The target is a type II secretion system F family protein from Pseudomonadota, possibly a single domain of it. Its site is mostly helical, running from D102 to L134, with nonpolar side chains such as I103, L107 and V120 lying among polar ones such as N116, R123 and Y127.

Target sequence: SQLRARGLTPITVDPLAGAGLAQRSGRSMFVRRLSTQEQALFTRQLASLIVSGLPLDEALGALADQAERQYVHELLAGIRAEVMGGSSLSVALAQHPKDFPDIYRALVSAGEHSGNLGVVLERLATYIETRNALTS

The starting design is a 66-residue minibinder with three helices: MAEAVKKLIKKFSPEELRMLAEFLKELLEALREKNKDGGDDEDDDFAEEFFEEIKEYVKKLIEKAE

Co-folded model of the target and the binder:
């Protein structure tokens, strides 16, 4: 009796099952912003490389090369270029405030200025991963 | 720097505040453990003081929300 239930009369098989998957893939290609999952992955992977002793610019280059989406590749390459030009990581991230909120950057800055970037990034990764799990 | 972070945190939901509190607790524990190995310099003291100050502020906000 509800009209909502009746929008289904001309339903084709293609629609319902496959549209969500294609939609997710296609929409990710268009979005000029990190997803929360991409933010968590970047933070975790960067933390791992920094803790292992890799220089920051090399770590960013490796992550840029592994990026699956063109936007992510361009973003990380840009951040790397800023770091190679002499900027701190927190300053480079400030050029992308939509991807790295003020709180994220402030915590990174404090870790960076104290020589504790690896520890801070590890804890940030756990925090973001936990938050993402709660909102899914 | 601490004051700027506090302003950002005022907008957090109670759930976000609780998660941030756990993050800061674990971060401070990790920093203190690392500082035992690395020595006692002023940069490490700054980091601990900064994060401790933020943690206390988060705790205060959580108490107000209850």
């Amino acid at each position: 009796s509800q009209l909502r239930a009746r929008g289904l009369t001309p339903i084709t098989v293609d629609p319902l099952a496959g549209a969500g998957l294609a939609q997710r893939s296609g929409r990710s290609m268009f979005v000029r912003r990190l997803s929360t999952q991409e933010q968590a992955l970047f933070t975790r992977q960067l933390a791992s490389l920094i803790v292992s002793g890799l220089p920051l610019d090399e770590a960013l280059g490796a992550l840029a090369d592994q990026a699956e989406r063109q936007y992510v590749h361009e973003l990380l390459a840009g951040i790397r270029a800023e770091v190679m030009g002499g900027s701190s990581l927190s300053v480079a991230l400030a050029q992308h405030p939509k991807d790295f909120p003020d709180i994220y950057r402030a915590l990174v800055s404090a870790g960076e200025h104290s020589g504790n970037l690896g520890v801070v990034l590890e804890r940030l990764a756990t925090y973001i991963e936990t938050r993402n799990a709660l909102t899914s | 720097m601490a004051e700027a972070v506090k302003k950002l945190i005022k907008k957090f939901s109670p759930e976000e505040l609780r998660m941030l509190a756990e993050f800061l607790k674990e971060l401070l524990e990790a920093l203190r453990e690392k500082n035992k190995d690395g020595g006692d310099d002023e940069d490490d003291d700054f980091a601990e003081e900064f994060f401790e100050e933020i943690k206390e502020y988060v705790k205060k906000l959580i108490e107000k929300a209850e």

Below, residues numbered above 100 are the target's and all others are the binder's. Structures and outcomes alike are computed, with no binding experiments behind them.

## Candidate 1

The replacements are I9→Y, M19→R and E26→Q. I9 grazes I103, M19 lies against Y127, T130, R131 and L134, and E26 forms a salt bridge with R123. The predicted binding outlook is strongly negative. No reliable pose emerges. Arginine may be repelled by R131, but the three effects cannot be separated.

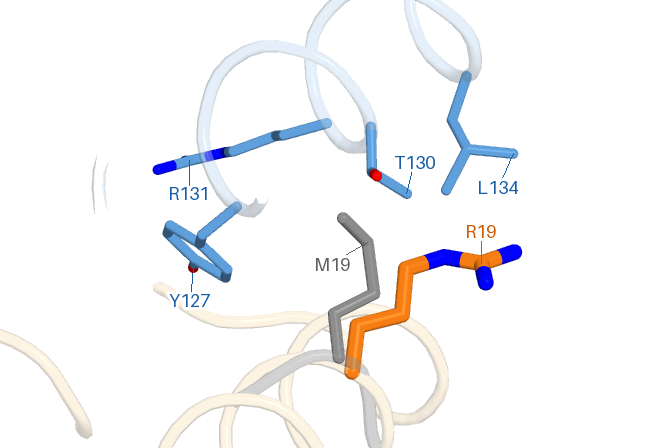
M19→R beside Y127, T130, R131 and L134, with the old side chain gray, the new one orange and target residues blue. Here and below, any dashes link polar atoms that lie close in one sampled model; only those that persist from model to model count as bonds in the text.

## Candidate 2

E15→D comes with A47→E. E15 brushes L134, and A47 brushes S114 and N116. The predicted verdict: destabilizing for binding. The binder cannot be placed with confidence. Possibly a charged group is unwelcome where alanine sat.

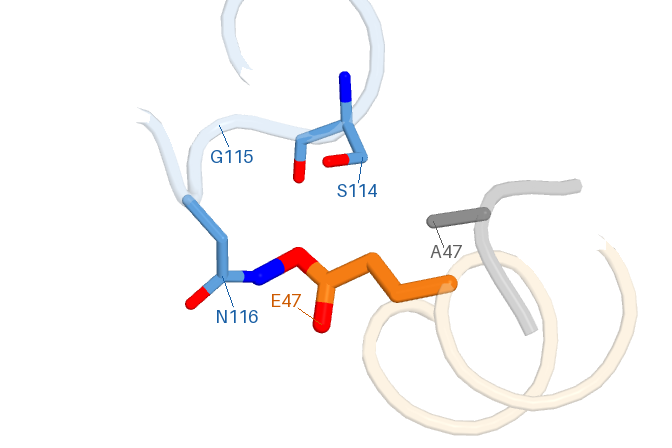
A47→E near S114, G115 and N116.

## Candidate 3

M19→L alone changes the helix 2 residue facing Y127, T130, R131 and L134. Versus the best design so far, this is probably a much stronger binder, and it is carried forward. Leucine holds Y127, R131 and L134, while L31 gains V119. A branched, less flexible side chain may fill this patch at a lower cost in lost motion.

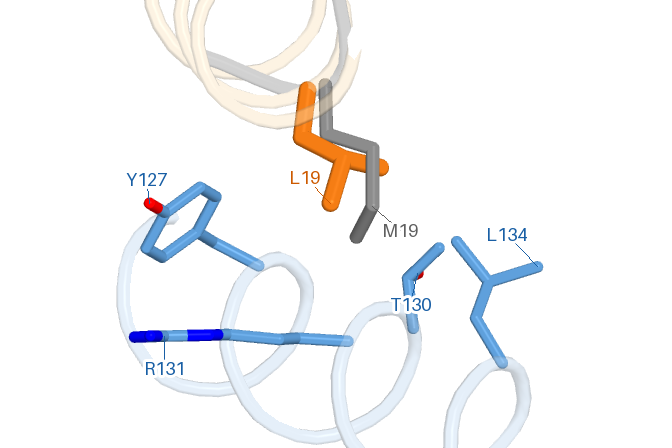
M19→L among Y127, T130, R131 and L134.

## Candidate 4

E15→N, L27→I and L31→P all fall in helix 2. E15 has no lasting contact, L27 covers V119, V120 and R123, and L31 meets N116 and V119. The computed outlook is very poor, with no dependable pose. Proline may disrupt the helix, and isoleucine favors helices less than leucine does.

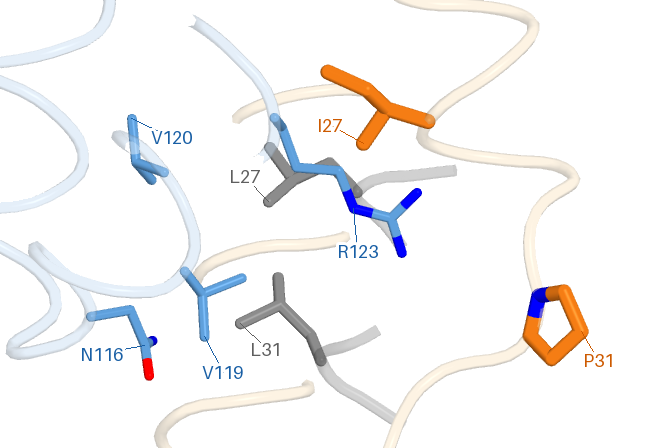
L27→I and L31→P opposite N116, V119, V120 and R123.

## Candidate 5

F23→L is paired with D40→G. F23 nestles among L107, R123, L124 and Y127, while D40 sits in a loop without steady target contact. The change is predicted to be highly destabilizing for binding. The pose is uncertain, but losing the central ring is the likelier cause.

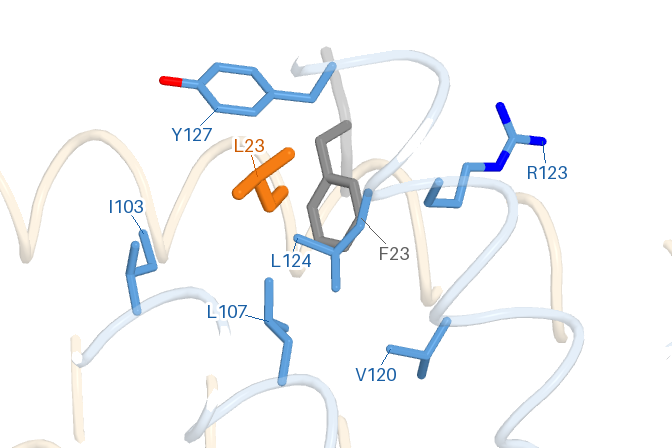
F23→L amid I103, L107, V120, R123, L124 and Y127.

## Candidate 6

F12→A and E26→R alter the residues that rest on I103 and pair with R123, respectively. This candidate probably binds far more weakly than the best design so far. A12 loses I103, and R26 only skims R123. Lost nonpolar cover and like charges could both contribute.

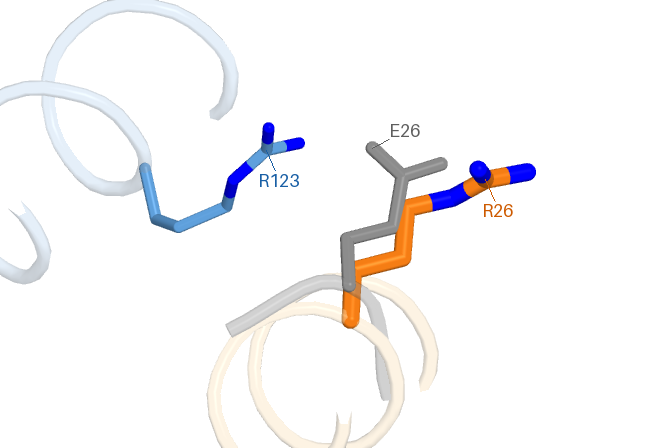
E26→R next to R123.

## Candidate 7

The replacements are L19→M, D44→N and F50→L. L19 contacts Y127, R131 and L134, D44 hydrogen-bonds to N116, and F50 leans on A110. The predicted outlook is sharply negative, and the binder finds no trustworthy placement. Restoring methionine presumably gives back the earlier gain, while the other effects remain unresolved.

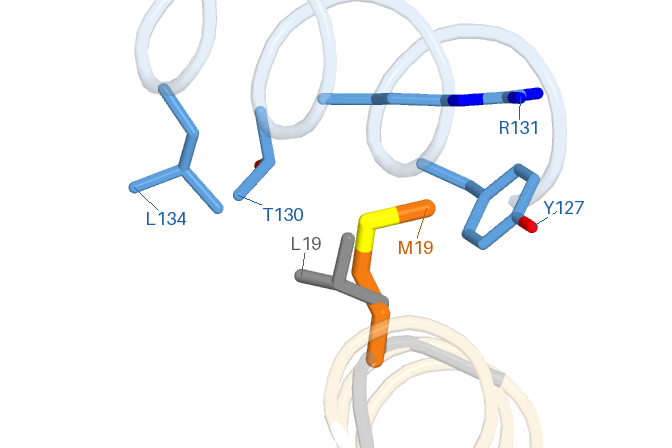
L19→M by Y127, T130, R131 and L134, with the variant laid onto the earlier design's pose.

## Candidate 8

V5→I accompanies F23→L. V5 lightly touches I103 and A106, and F23 spans L107, R123, L124 and Y127. The computed verdict: strongly destabilizing for binding. I5 only brushes A106, L23 retains just Y127, and L31 loses V119. Leucine seems too small to replace the ring.

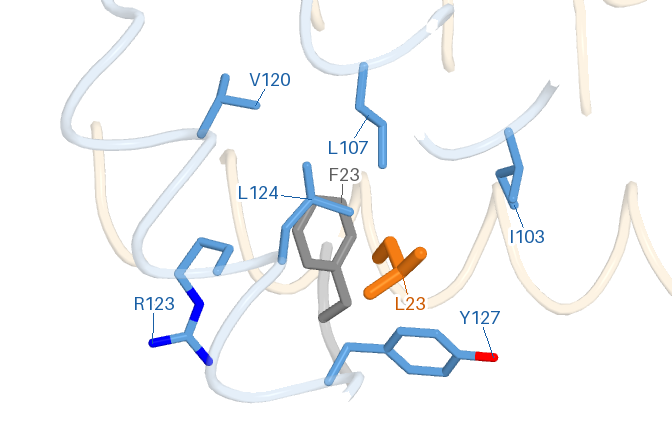
F23→L facing I103, L107, V120, R123, L124 and Y127.

## Candidate 9

L19→W enlarges the side chain set against Y127, R131 and L134. Against the best design so far, this is probably a much weaker binder. Tryptophan keeps only Y127, and L8 loses I103. The bulky ring apparently cannot settle where leucine fits.

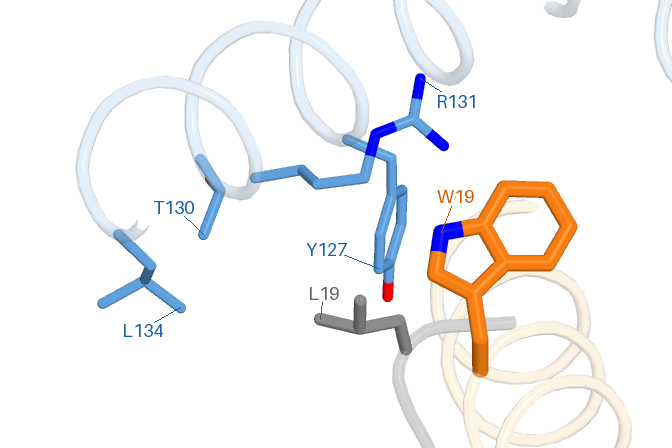
L19→W beside Y127, T130, R131 and L134.

## Candidate 10

F23→L is tested alone, at the contact with L107, R123, L124 and Y127. The modelled binding outlook is strongly negative. The pose shifts, leaving L23 against I103, L107 and Y127. V5 gains S109 and A110, L8 trades D102 and I103 for A106, and L19 loses R131. This replacement is enough for a large loss, suggesting that the ring fixes the binder's position.

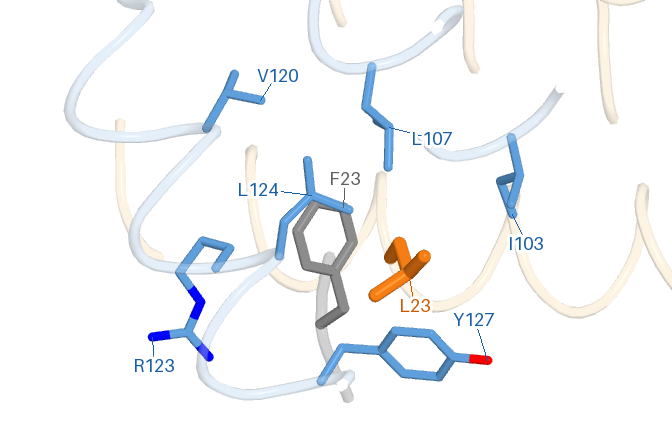
F23→L with I103, L107, V120, R123, L124 and Y127.

## Candidate 11

K34→L comes with F46→S. K34 hydrogen-bonds to N116, and F46 grazes S114. The predicted verdict is that binding weakens. L34 merely brushes N116 and V119, S46 makes no lasting contact, and L31 loses V119, though V5 gains I103. Leucine's inability to hydrogen-bond is a plausible cause.

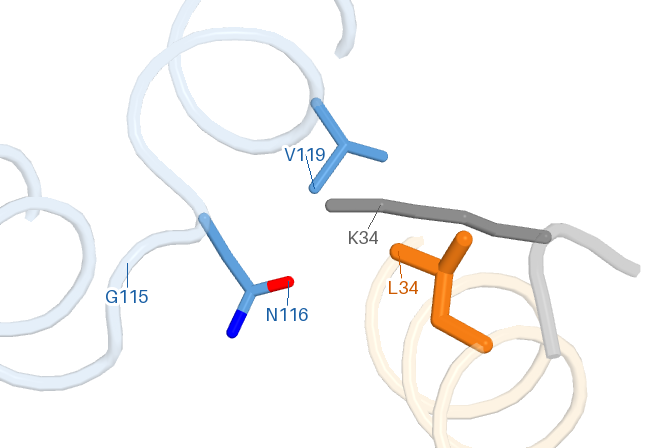
K34→L near G115, N116 and V119.

## Candidate 12

F23→V, E26→R and L31→F change the central ring, the salt bridge to R123, and the contact with N116 and V119. This is probably a far weaker binder than the best design so far. In a different pose, V23 meets L107 and R123, R26 approaches the like-charged R123, and F31 lies on S114. An underfilled center and repulsion may act together.

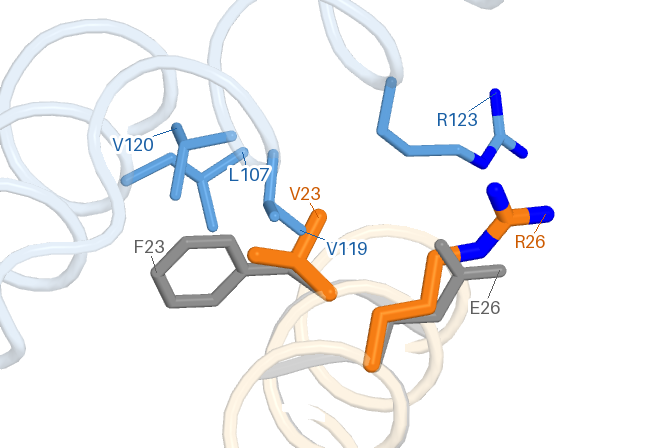
F23→V and E26→R near L107, V119, V120 and R123, with the old binder laid onto the new pose.

## Candidate 13

A21→L changes a helix 2 residue with no steady target contact. The binding outlook is likely neutral, and the replacement is not kept. Leucine also stays clear of the target, which presumably explains the indifference.

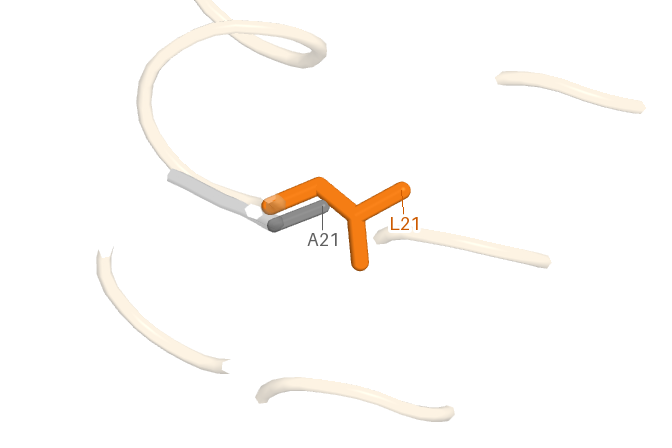
A21→L, with no target residue close enough to draw.

## Candidate 14

L20→M is paired with F46→G. L20 skims Y127, and F46 skims S114. The predicted verdict: stabilizing for binding, so both are carried forward. M20 now rests against Y127, G46 has no steady contact, I9 gains I103, and L31 loses V119. Methionine's reach may help it meet the tyrosine ring, though neither replacement is tested alone.

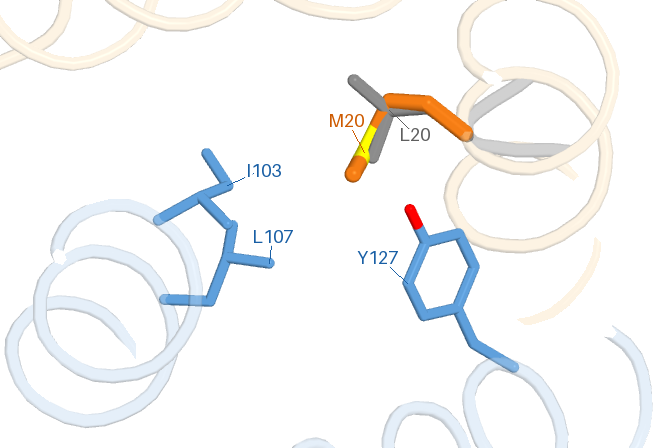
L20→M near I103, L107 and Y127.

## Candidate 15

F23→L comes with D43→I. F23 sits among L107, R123, L124 and Y127, while D43 now lacks a steady contact. This candidate probably binds much more weakly than the best design so far. L23 keeps L107 and Y127, I43 stays free, and the pose slides, moving helix 1 from D102 and I103 toward A106, S109 and A110. The resemblance to candidate 10 points to the missing ring.

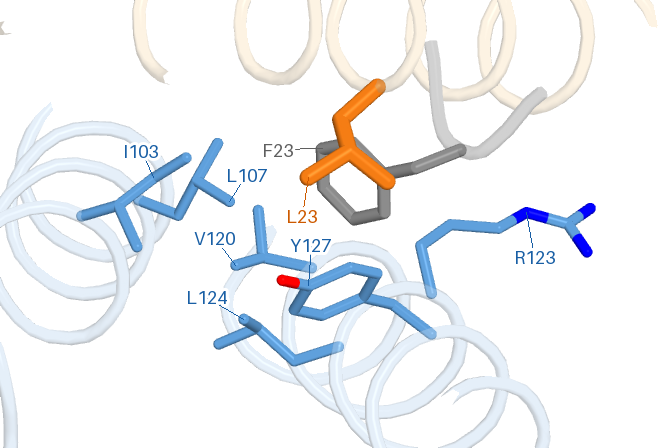
F23→L opposite I103, L107, V120, R123, L124 and Y127.

## Candidate 16

The replacements are E15→P, D44→I and A47→L. E15 grazes L134, while D44 and A47 graze S114 and N116. The predicted outlook is about neutral, and none is kept. P15 is out of contact, I44 brushes N116, and L47 settles on A110, S114 and N116. D43 gains S114 and L31 trades N116 for V119, but F51 loses A110 and V120. Gains and losses may cancel.

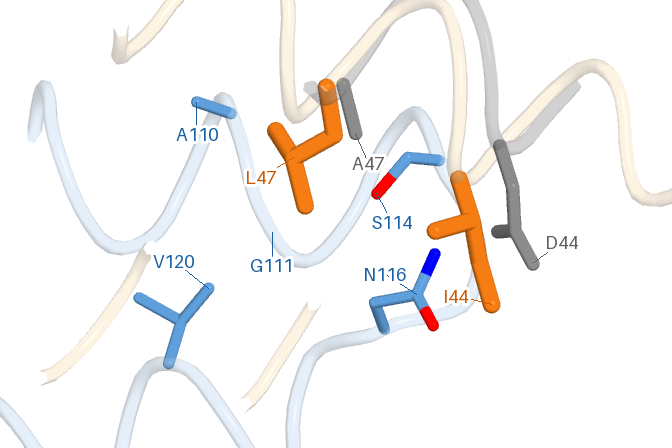
A47→L and D44→I by A110, G111, S114, N116 and V120.

## Candidate 17

V5→I, E15→P and D43→I come together. V5 brushes I103 and A106, E15 brushes L134, and D43 has no lasting contact. The computed verdict: stabilizing for binding, and all three are carried forward. I5 sits firmly on A106 and M1 gains H113, while P15 and I43 make no steady contact. Closer helix 1 packing may help, as may proline's rigidity at the start of helix 2, but the credit cannot be divided.

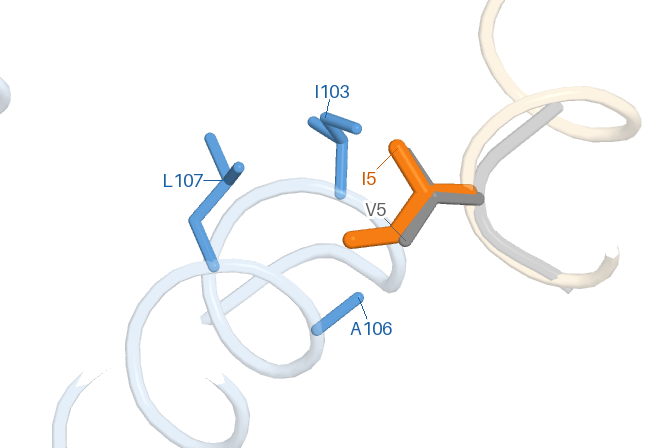
V5→I beside I103, A106 and L107.

## Candidate 18

E26→D is paired with D44→I. E26 bridges to R123, and D44 lightly touches S114 and N116. Versus the best design so far, this is probably a far weaker binder, and its pose is unreliable. Since D44→I appeared in a neutral candidate, suspicion falls on aspartate, which reaches less far and suits helices less well than glutamate.

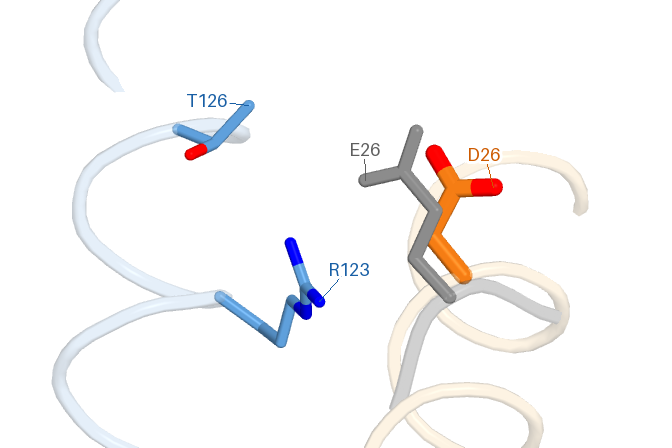
E26→D near R123 and T126.

## Candidate 19

E26→F and F50→L change the partners of R123 and A110, respectively. The binding outlook is likely neutral, and neither is kept. F26 lies against R123, while L50 only grazes A110. An aromatic face on arginine may substitute for the salt bridge, so a negative charge here appears dispensable.

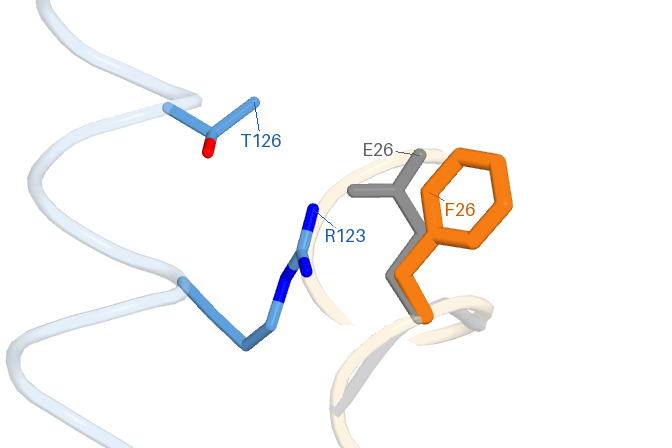
E26→F beside R123 and T126.

## The overall best design

Candidate 17 is the overall best, carrying V5→I, E15→P, M19→L, L20→M, D43→I and F46→G. It is predicted to bind far better than the start, with a confidently modelled interface.

Final sequence: MAEAIKKLIKKFSPPELRLMAEFLKELLEALREKNKDGGDDEIDDGAEEFFEEIKEYVKKLIEKAE

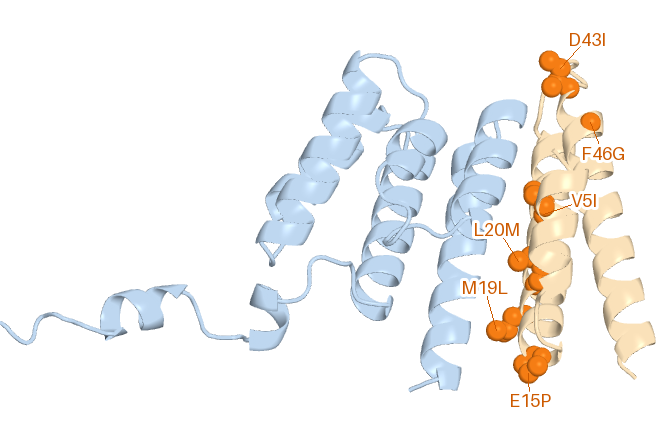
The final complex, with the target pale blue, the binder pale orange and side chains that differ from the start as orange spheres.

## What the target wants

The predictions favor an interface carried by helix 2. Position 23 wants phenylalanine against L107, R123, L124 and Y127. Position 19 prefers leucine to methionine or tryptophan beside Y127, R131 and L134. At position 26, R123 accepts glutamate or, apparently, an aromatic ring. Less certainly, the predictions favor methionine at 20 against Y127, leucines at 27 and 31 along N116 to R123, and lysine at 34 for hydrogen bonds to N116 and the G115 backbone.

Nonpolar residues flank this core, though none is tested alone: I5 on A106, L8 and F12 on I103, and M1, F50 and F51 on A110.

The clearest things to avoid are a smaller aliphatic side chain at 23 and a bulky ring at 19. Arginine at 19 or 26, aspartate at 26, proline at 31 and glutamate at 47 also look unfavorable, but only on the evidence of combined replacements.